Student: The target is a glutaredoxin from Veillonellaceae: MKLYVSHLCPECPPVLELIKEKGLNIPVVNITGSMPELKEFLHLRDTRPEFDSRRAGGYVGVPGLVTDEDTILFDEDLKKYLEAK

The starting design is a 92-residue minibinder: SNYFSFDAMSDEKLQKMKDELTEKIREKFSGEEAKKALDEASIIAFSIAIALKNGIDPEEYVQNFFENADDDSDKVLKDITLEVIKKVLSSN

Folding the sequences together gives this model.
């Protein structure tokens, strides 16, 4: 699992708290922390179809979770996946 | 539900920064490199706008953001970004 967040995103702290509460060891990428982190995220965003609606709607696409099954989840689907762990 | 959205921010200065970044990026980049730089700049411009609202110096933010970027195209993008900040934020 890998979580993409922004330190400027108000929807990201609740997800980070859920991970902490469940004791999950998930790598976190802060897309607004450095250029290398932004590049990693945009490569994912440009190549994965799960981002199509977010690109079209003008959304950044964080928080976004890459699952152990190599799918990408957002919003309530992301939270449900983590709560089930 | 998605507060982190480009369209959710109707900041006049944000739009001016996006327009200036687009113009300058298209002067320096072409093809796929321009598309990539425009996508990067969109997120960077949004981040600068939020940094401003939180009282963070935008030039300091950009210097830190690019600190570990060593790609030549990243250096060009950094220079463009700093130039745009000066142009847009120095108006009366």
């Amino acid at each position: 699992m890998k979580l993409y967040v922004s330190h400027l995103c108000p929807e990201c702290p609740p997800v980070l708290e859920l991970i902490k509460e469940k004791g999950l060891n998930i790598p976190v990428v802060n897309i607004t922390g450095s250029m290398p982190e932004l590049k990693e995220f945009l490569h994912l965003r440009d190549t994965r179809p799960e981002f199509d609606s977010r690109r079209a709607g003008g959304y950044v696409g964080v928080p976004g979770l890459v699952t152990d099954e190599d799918t990408i989840l957002f919003d309530e689907d992301l939270k449900k996946y983590l709560e089930a762990k | 539900s998605n507060y982190f959205s480009f369209d959710a921010m109707s900041d006049e200065k944000l739009q001016k920064m996006k327009d200036e970044l687009t113009e300058k990026i298209r002067e320096k980049f072409s093809g796929e490199e321009a598309k990539k730089a425009l996508d990067e700049a969109s997120i960077i411009a949004f981040s600068i706008a939020i940094a401003l609202k939180n009282g963070i110096d935008p030039e300091e933010y950009v210097q830190n953001f690019f600190e570990n970027a060593d790609d030549d195209s990243d250096k060009v993008l950094k220079d463009i970004t700093l130039e745009v900040i000066k142009k847009v934020l120095s108006s009366n």

Where do they meet?

Tutor: The binder's opening loop lies against target residues S6, L8, C9, E11, G58 to V60, and V62. Its second and third helices meet a largely hydrophobic patch around target M35, L38 and L42, with the charged K39 and D46 nearby. These structures and binding effects, however plausible, are computed rather than measured.

Student: If I introduce Y3P+I44K, does binding go down?

Tutor: Yes, it is predicted to drop sharply, and no reliable complex emerges. Binder Y3 hydrogen-bonds to target E11 through its backbone, and proline lacks the amide hydrogen for that. Lysine puts a charge where binder I44 rests on target L38. Either edit could be responsible.

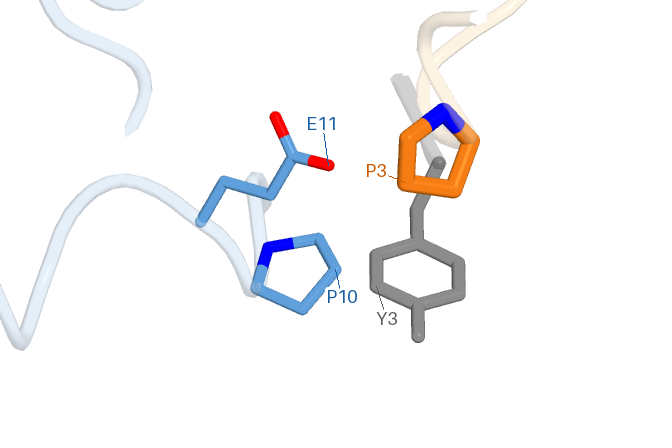
Y3P beside target P10 and E11, with the old side chain gray, the new one orange and target residues blue. Throughout, dashed lines are the polar contacts of just the one model drawn; only those that persist from model to model count as bonds in the text.

Student: Does N2H+F4W retain, exceed or fall short of the incumbent's binding?

Tutor: It roughly retains it in the prediction. Yet binder N2 loses its bond to target E11, as does Y3, and W4 fails to settle where F4 touches target S6, L8, C9, V60 and V62. The contacts don't explain the unchanged outcome.

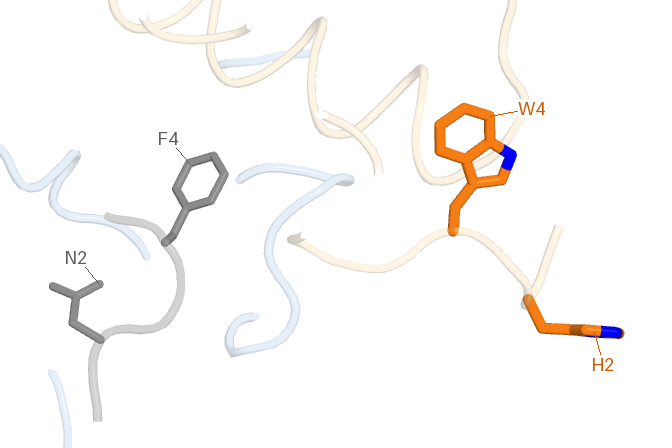
N2H+F4W, with the old binder laid onto the new pose and no target residue close enough to draw.

Student: Does N2I reduce affinity?

Tutor: No, predicted affinity stays about level. Isoleucine leans on target C9, while the backbone bonds from binder positions 2 and 3 to target E11 disappear, perhaps an even trade.

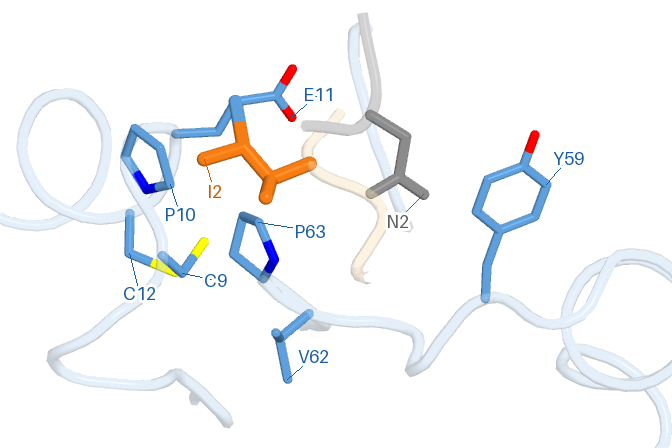
N2I near target C9, P10 and E11.

Student: Is F4M+F65E favourable?

Tutor: No, it is modelled as highly unfavourable, with no dependable pose. Binder F4 gives up its ring, and F65, which covers target T32 through M35 and L38, becomes charged. Burying glutamate is probably costly, but this mutant cannot separate the edits.

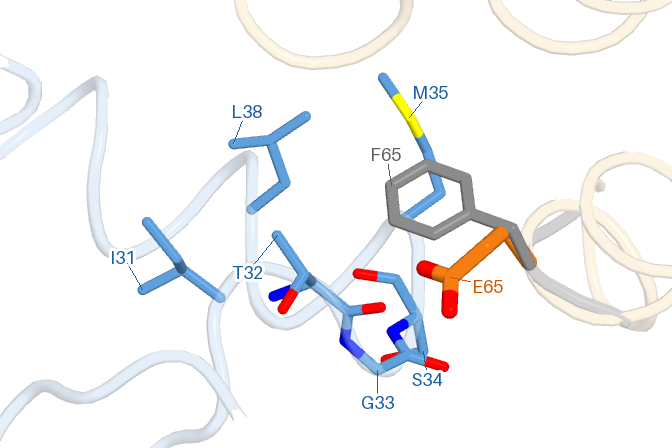
F65E laid onto the earlier pose, by target T32, M35 and L38.

Student: What does Y3R do to affinity?

Tutor: It leaves computed affinity about the same. Binder Y3 lies against target E11, whereas arginine only grazes E11 and D75. Opposite charges nearby do not guarantee a salt bridge.

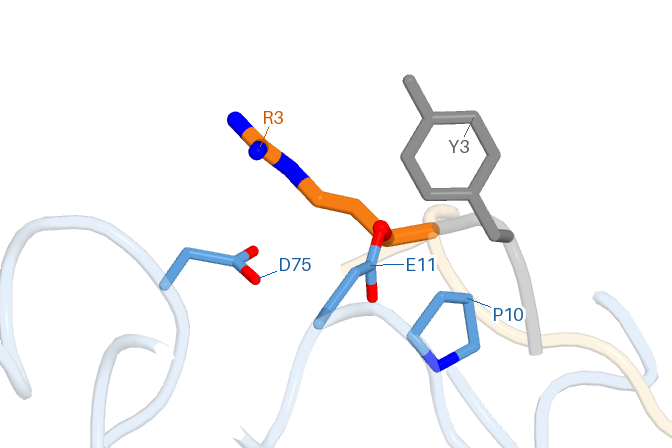
Y3R with target P10, E11 and D75.

Student: Explain what F65L does to binding.

Tutor: It enhances predicted binding, and this mutant becomes the incumbent. Leucine gives up target G33 and L38 but keeps T32, S34, M35 and the backbone bond to M35. Binder I44 now reaches target M35 too, so the smaller hydrophobe may let the helices seat better.

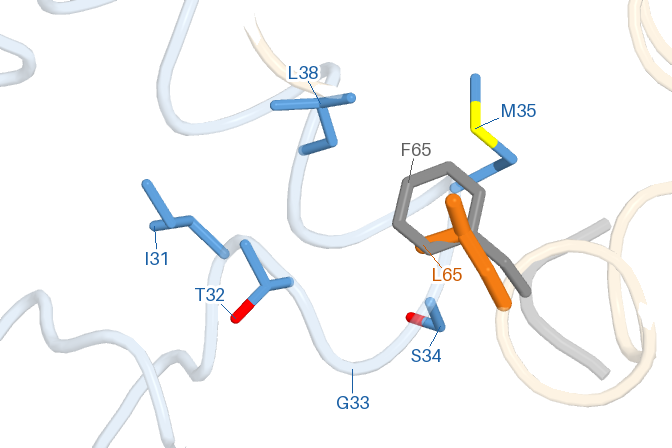
F65L against target T32, S34, M35 and L38.

Student: If I add S1Y, does binding go down?

Tutor: No, it is expected to hold steady. Serine hardly meets the target, while tyrosine contacts its C9 and P10 and bonds backbone to backbone with its V62. However, binder F4 loses target L8 and C9, and Y3 loses its E11 bond, which may cancel the gain.

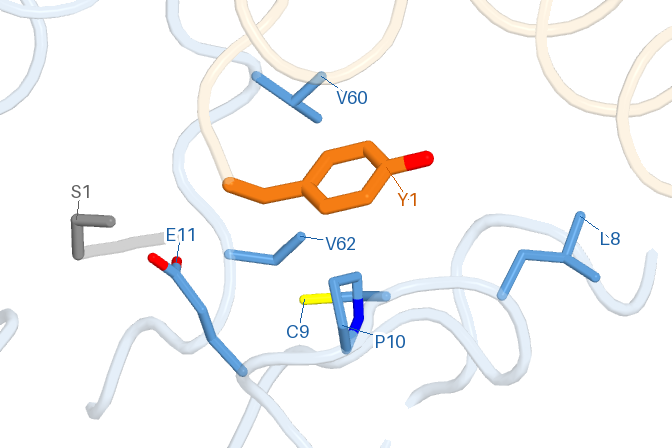
S1Y near target C9, P10 and V62, with the old binder laid onto the new pose.

Student: How does F46Y compare with the incumbent?

Tutor: It roughly matches it in predicted binding. Binder F46 touches target V60, and tyrosine makes no lasting contact, suggesting that this one matters little.

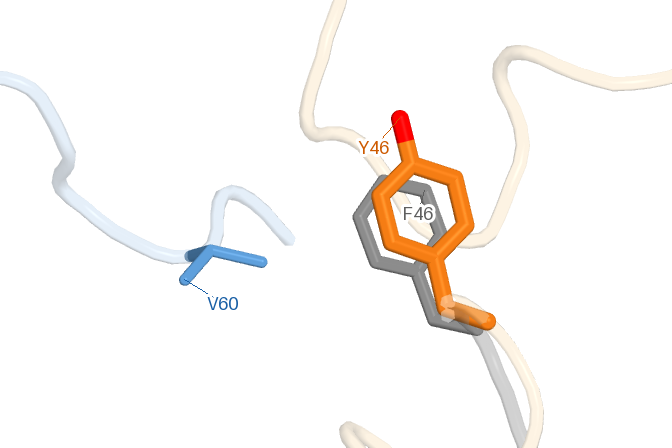
F46Y beside target V60.

Student: Does L65G reduce affinity?

Tutor: Yes, predicted affinity falls steeply, and no credible pose remains. Glycine removes the side chain covering target T32, S34 and M35, and may also loosen the binder's third helix.

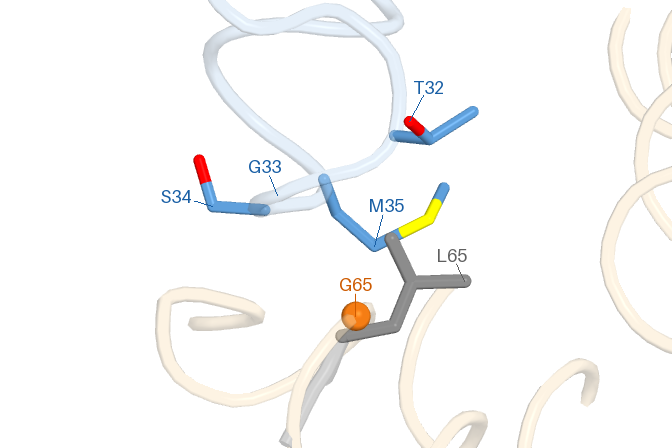
L65G laid onto the earlier pose, facing target T32 through M35.

Student: Is S5N+I43L a favourable change?

Tutor: Yes, the prediction favours it, and both edits carry forward. Binder N5 rests on target Y59 as serine does. Binder L43 keeps target L38 and L42 and adds V60, although binder I44 loses L38. Leucine's shape may suit this hydrophobic surface, but neither edit is isolated.

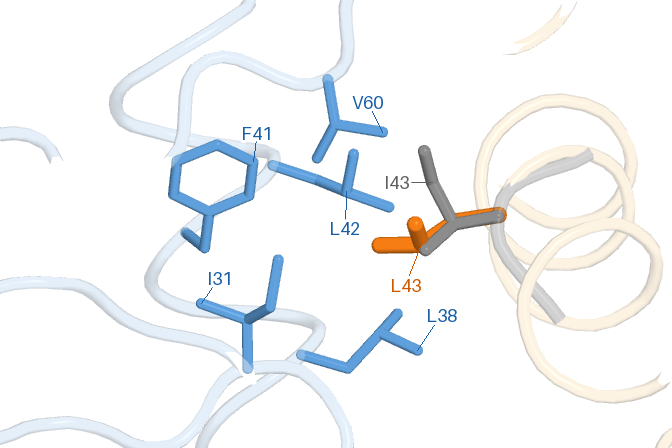
I43L among target L38, L42 and V60.

Student: What does L65H do to affinity?

Tutor: It greatly reduces modelled affinity. Histidine holds none of leucine's contacts with target T32, S34 and M35, and the binder shifts, bringing its L43 onto T32 and S34. A polar ring seems ill suited here.

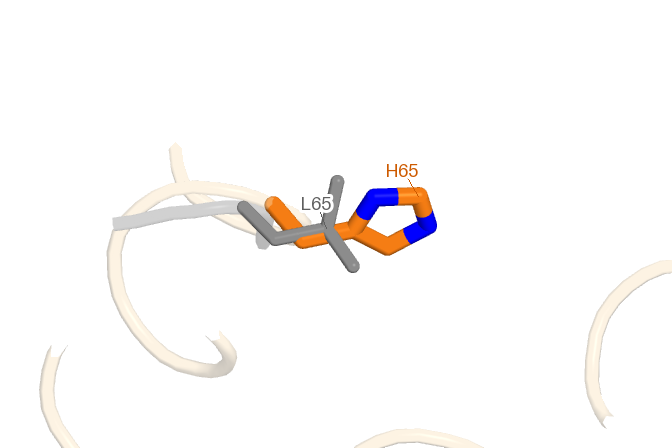
L65H, with the old binder laid onto the new pose and no target residue within drawing range.

Student: Explain the effect of N2H+Y61V.

Tutor: It impairs predicted binding. Binder position 2 trades a bond to the backbone of target V62 for contact with Y59. Valine loses binder Y61's packing on target H7 and L8 and its bond to the T32 backbone. Shorter reach is a plausible cause, though the edits are confounded.

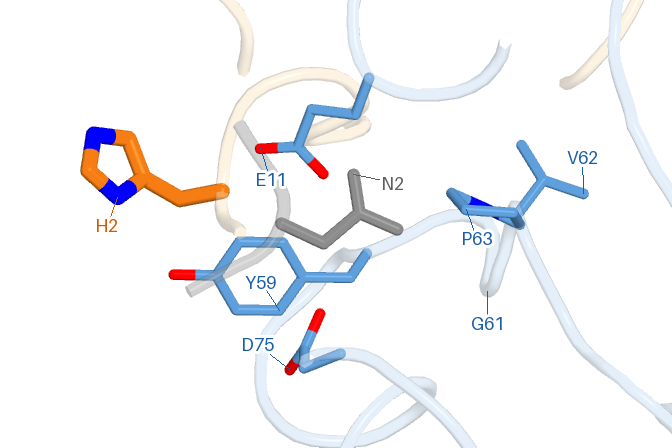
N2H near target E11, Y59 and V62.

Student: With N5D+A51D, does binding go down?

Tutor: Yes, the prediction has it dropping. Binder D5 leaves target Y59 and merely brushes G58, while D51, like alanine, only skims L8, along with H7. Neither new charge finds a partner, so both may shed water without compensation.

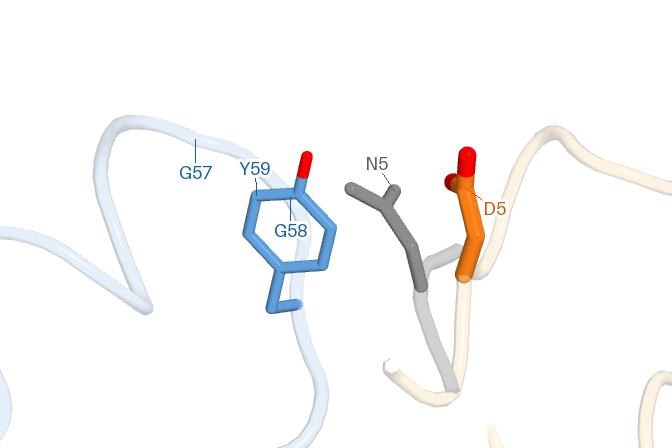
N5D beside target G57, G58 and Y59.

Student: Does F4W alone retain, exceed or fall short of the incumbent's binding?

Tutor: It is predicted to exceed it, and takes over as incumbent. Tryptophan keeps phenylalanine's contacts with target S6, L8, C9, V60 and V62, and the backbone bond to V60, though binder Y61 loses its T32 bond. The larger ring may fill the pocket better. Its neutral showing with N2H, in an earlier design, suggests that context matters.

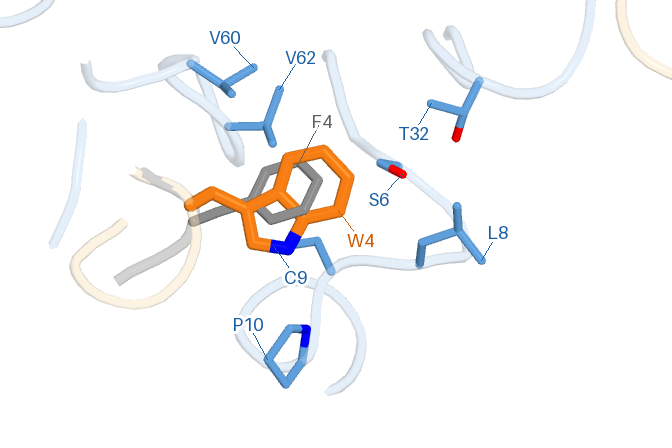
F4W among target S6, L8, C9, V60 and V62.

Student: Does F6L+L65F reduce affinity?

Tutor: Yes, the expected loss is large. Binder L6 keeps its backbone bond to target G58 but stops packing against it. Binder F65 regains target G33 and L38, while I44 loses M35. Undoing the helpful F65L probably contributes, but F6L's share is unknown.

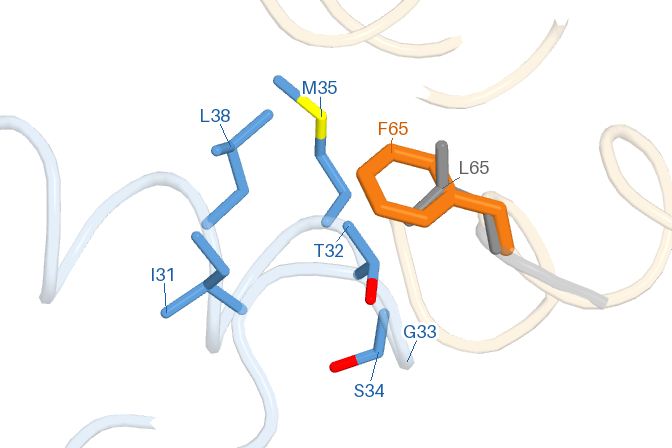
L65F against target G33, M35 and L38.

Student: Is L43F+D71E favourable?

Tutor: It is computed to be about neutral, so neither edit stays. Binder F43 swaps target L42 for I31 and T32, keeping L38 and V60. Binder E71 preserves aspartate's salt bridge to target K39. Both keep their chemical character, which may explain the tolerance.

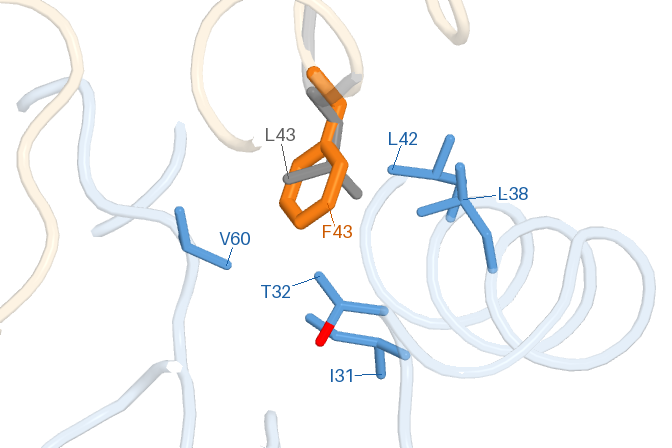
L43F among target I31, T32, L38, L42 and V60.

Student: What does W4Q do to affinity?

Tutor: It reduces predicted affinity severely. Glutamine abandons tryptophan's pocket and its backbone bond, only skimming target G58 and V60. Binder Y3 moves onto target V60 and V62, apparently a poor substitute for a large ring at position 4.

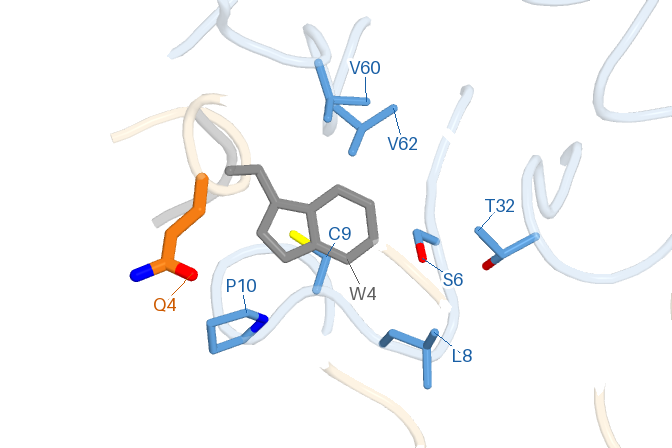
W4Q by target L8, C9, V60 and V62.

Student: Explain what L65A does.

Tutor: It strongly impairs modelled binding. Alanine keeps the backbone bond to target M35 but loses the packing on T32, S34 and M35. Since alanine suits helices, missing bulk is the likelier cause.

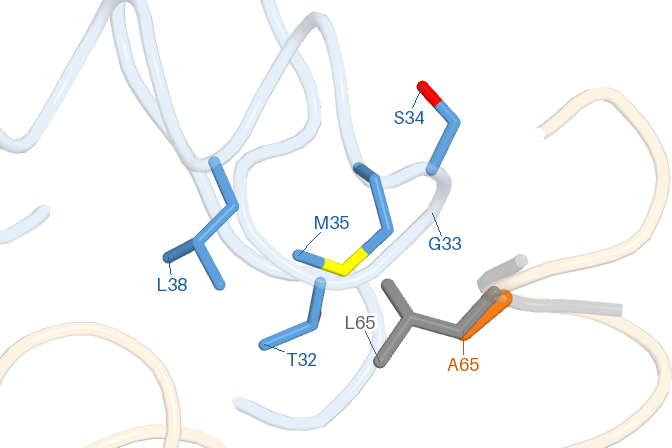
L65A facing target T32, S34 and M35.

Student: If I introduce Y3H+D39R, does binding go down?

Tutor: No, it is predicted to rise, and both edits are kept. Binder H3 replaces tyrosine's packing on target P10 and E11 with side-chain and backbone hydrogen bonds to E11. Binder D39 sits near the like-charged target D46, whereas R39 forms a salt bridge with it. Both make chemical sense, but the credit cannot be divided.

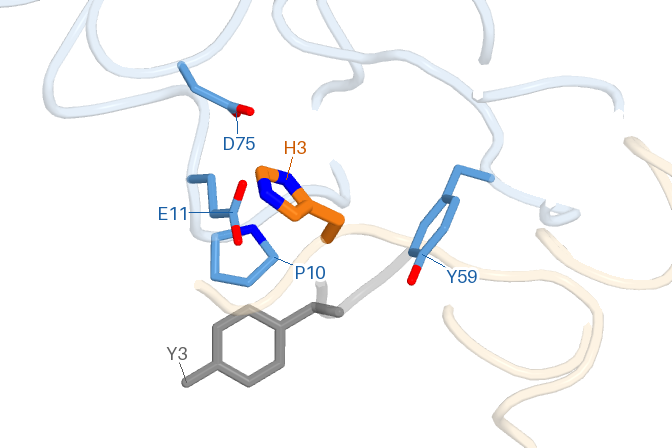
Y3H near target P10 and E11.

Student: Which design comes out best?

Tutor: That last mutant, combining Y3H+F4W+S5N+D39R+I43L+F65L. It has a confidently modelled interface and far better predicted binding than the start.

Its sequence is: SNHWNFDAMSDEKLQKMKDELTEKIREKFSGEEAKKALREASLIAFSIAIALKNGIDPEEYVQNLFENADDDSDKVLKDITLEVIKKVLSSN

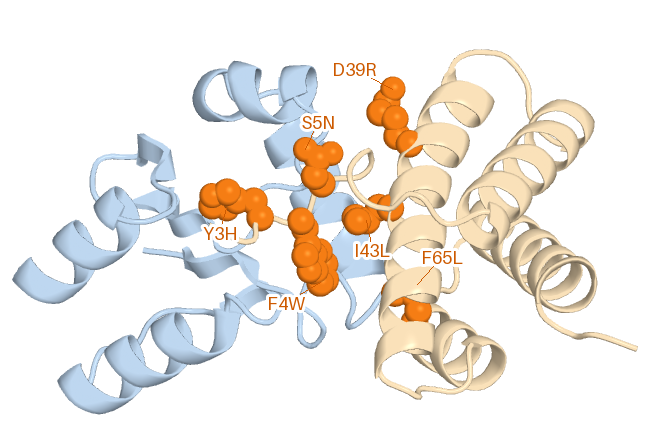
The final complex, with the target pale blue, the binder pale orange and side chains that differ from the start as orange spheres.

Student: What does this target want from a binder?

Tutor: The predictions favour two hydrophobic anchors. Binder position 4 prefers a large aromatic, best of all tryptophan, against target L8, C9, V60 and V62. Position 65 prefers leucine against target T32, S34 and M35. Between them, the favoured design has a hydrophobe at 43 on target L38, L42 and V60, and retains binder F6 and Y61.

Around that core, with evidence only from paired edits, they favour binder H3 by target E11, N5 by Y59, R39 opposite D46 and an acid at 71 opposite K39. Binder positions 1, 2 and 46 tolerate the single edits tried. Avoid tiny or polar side chains at 65 and glutamine at 4, and be wary of unpartnered charges near the hydrophobic surfaces.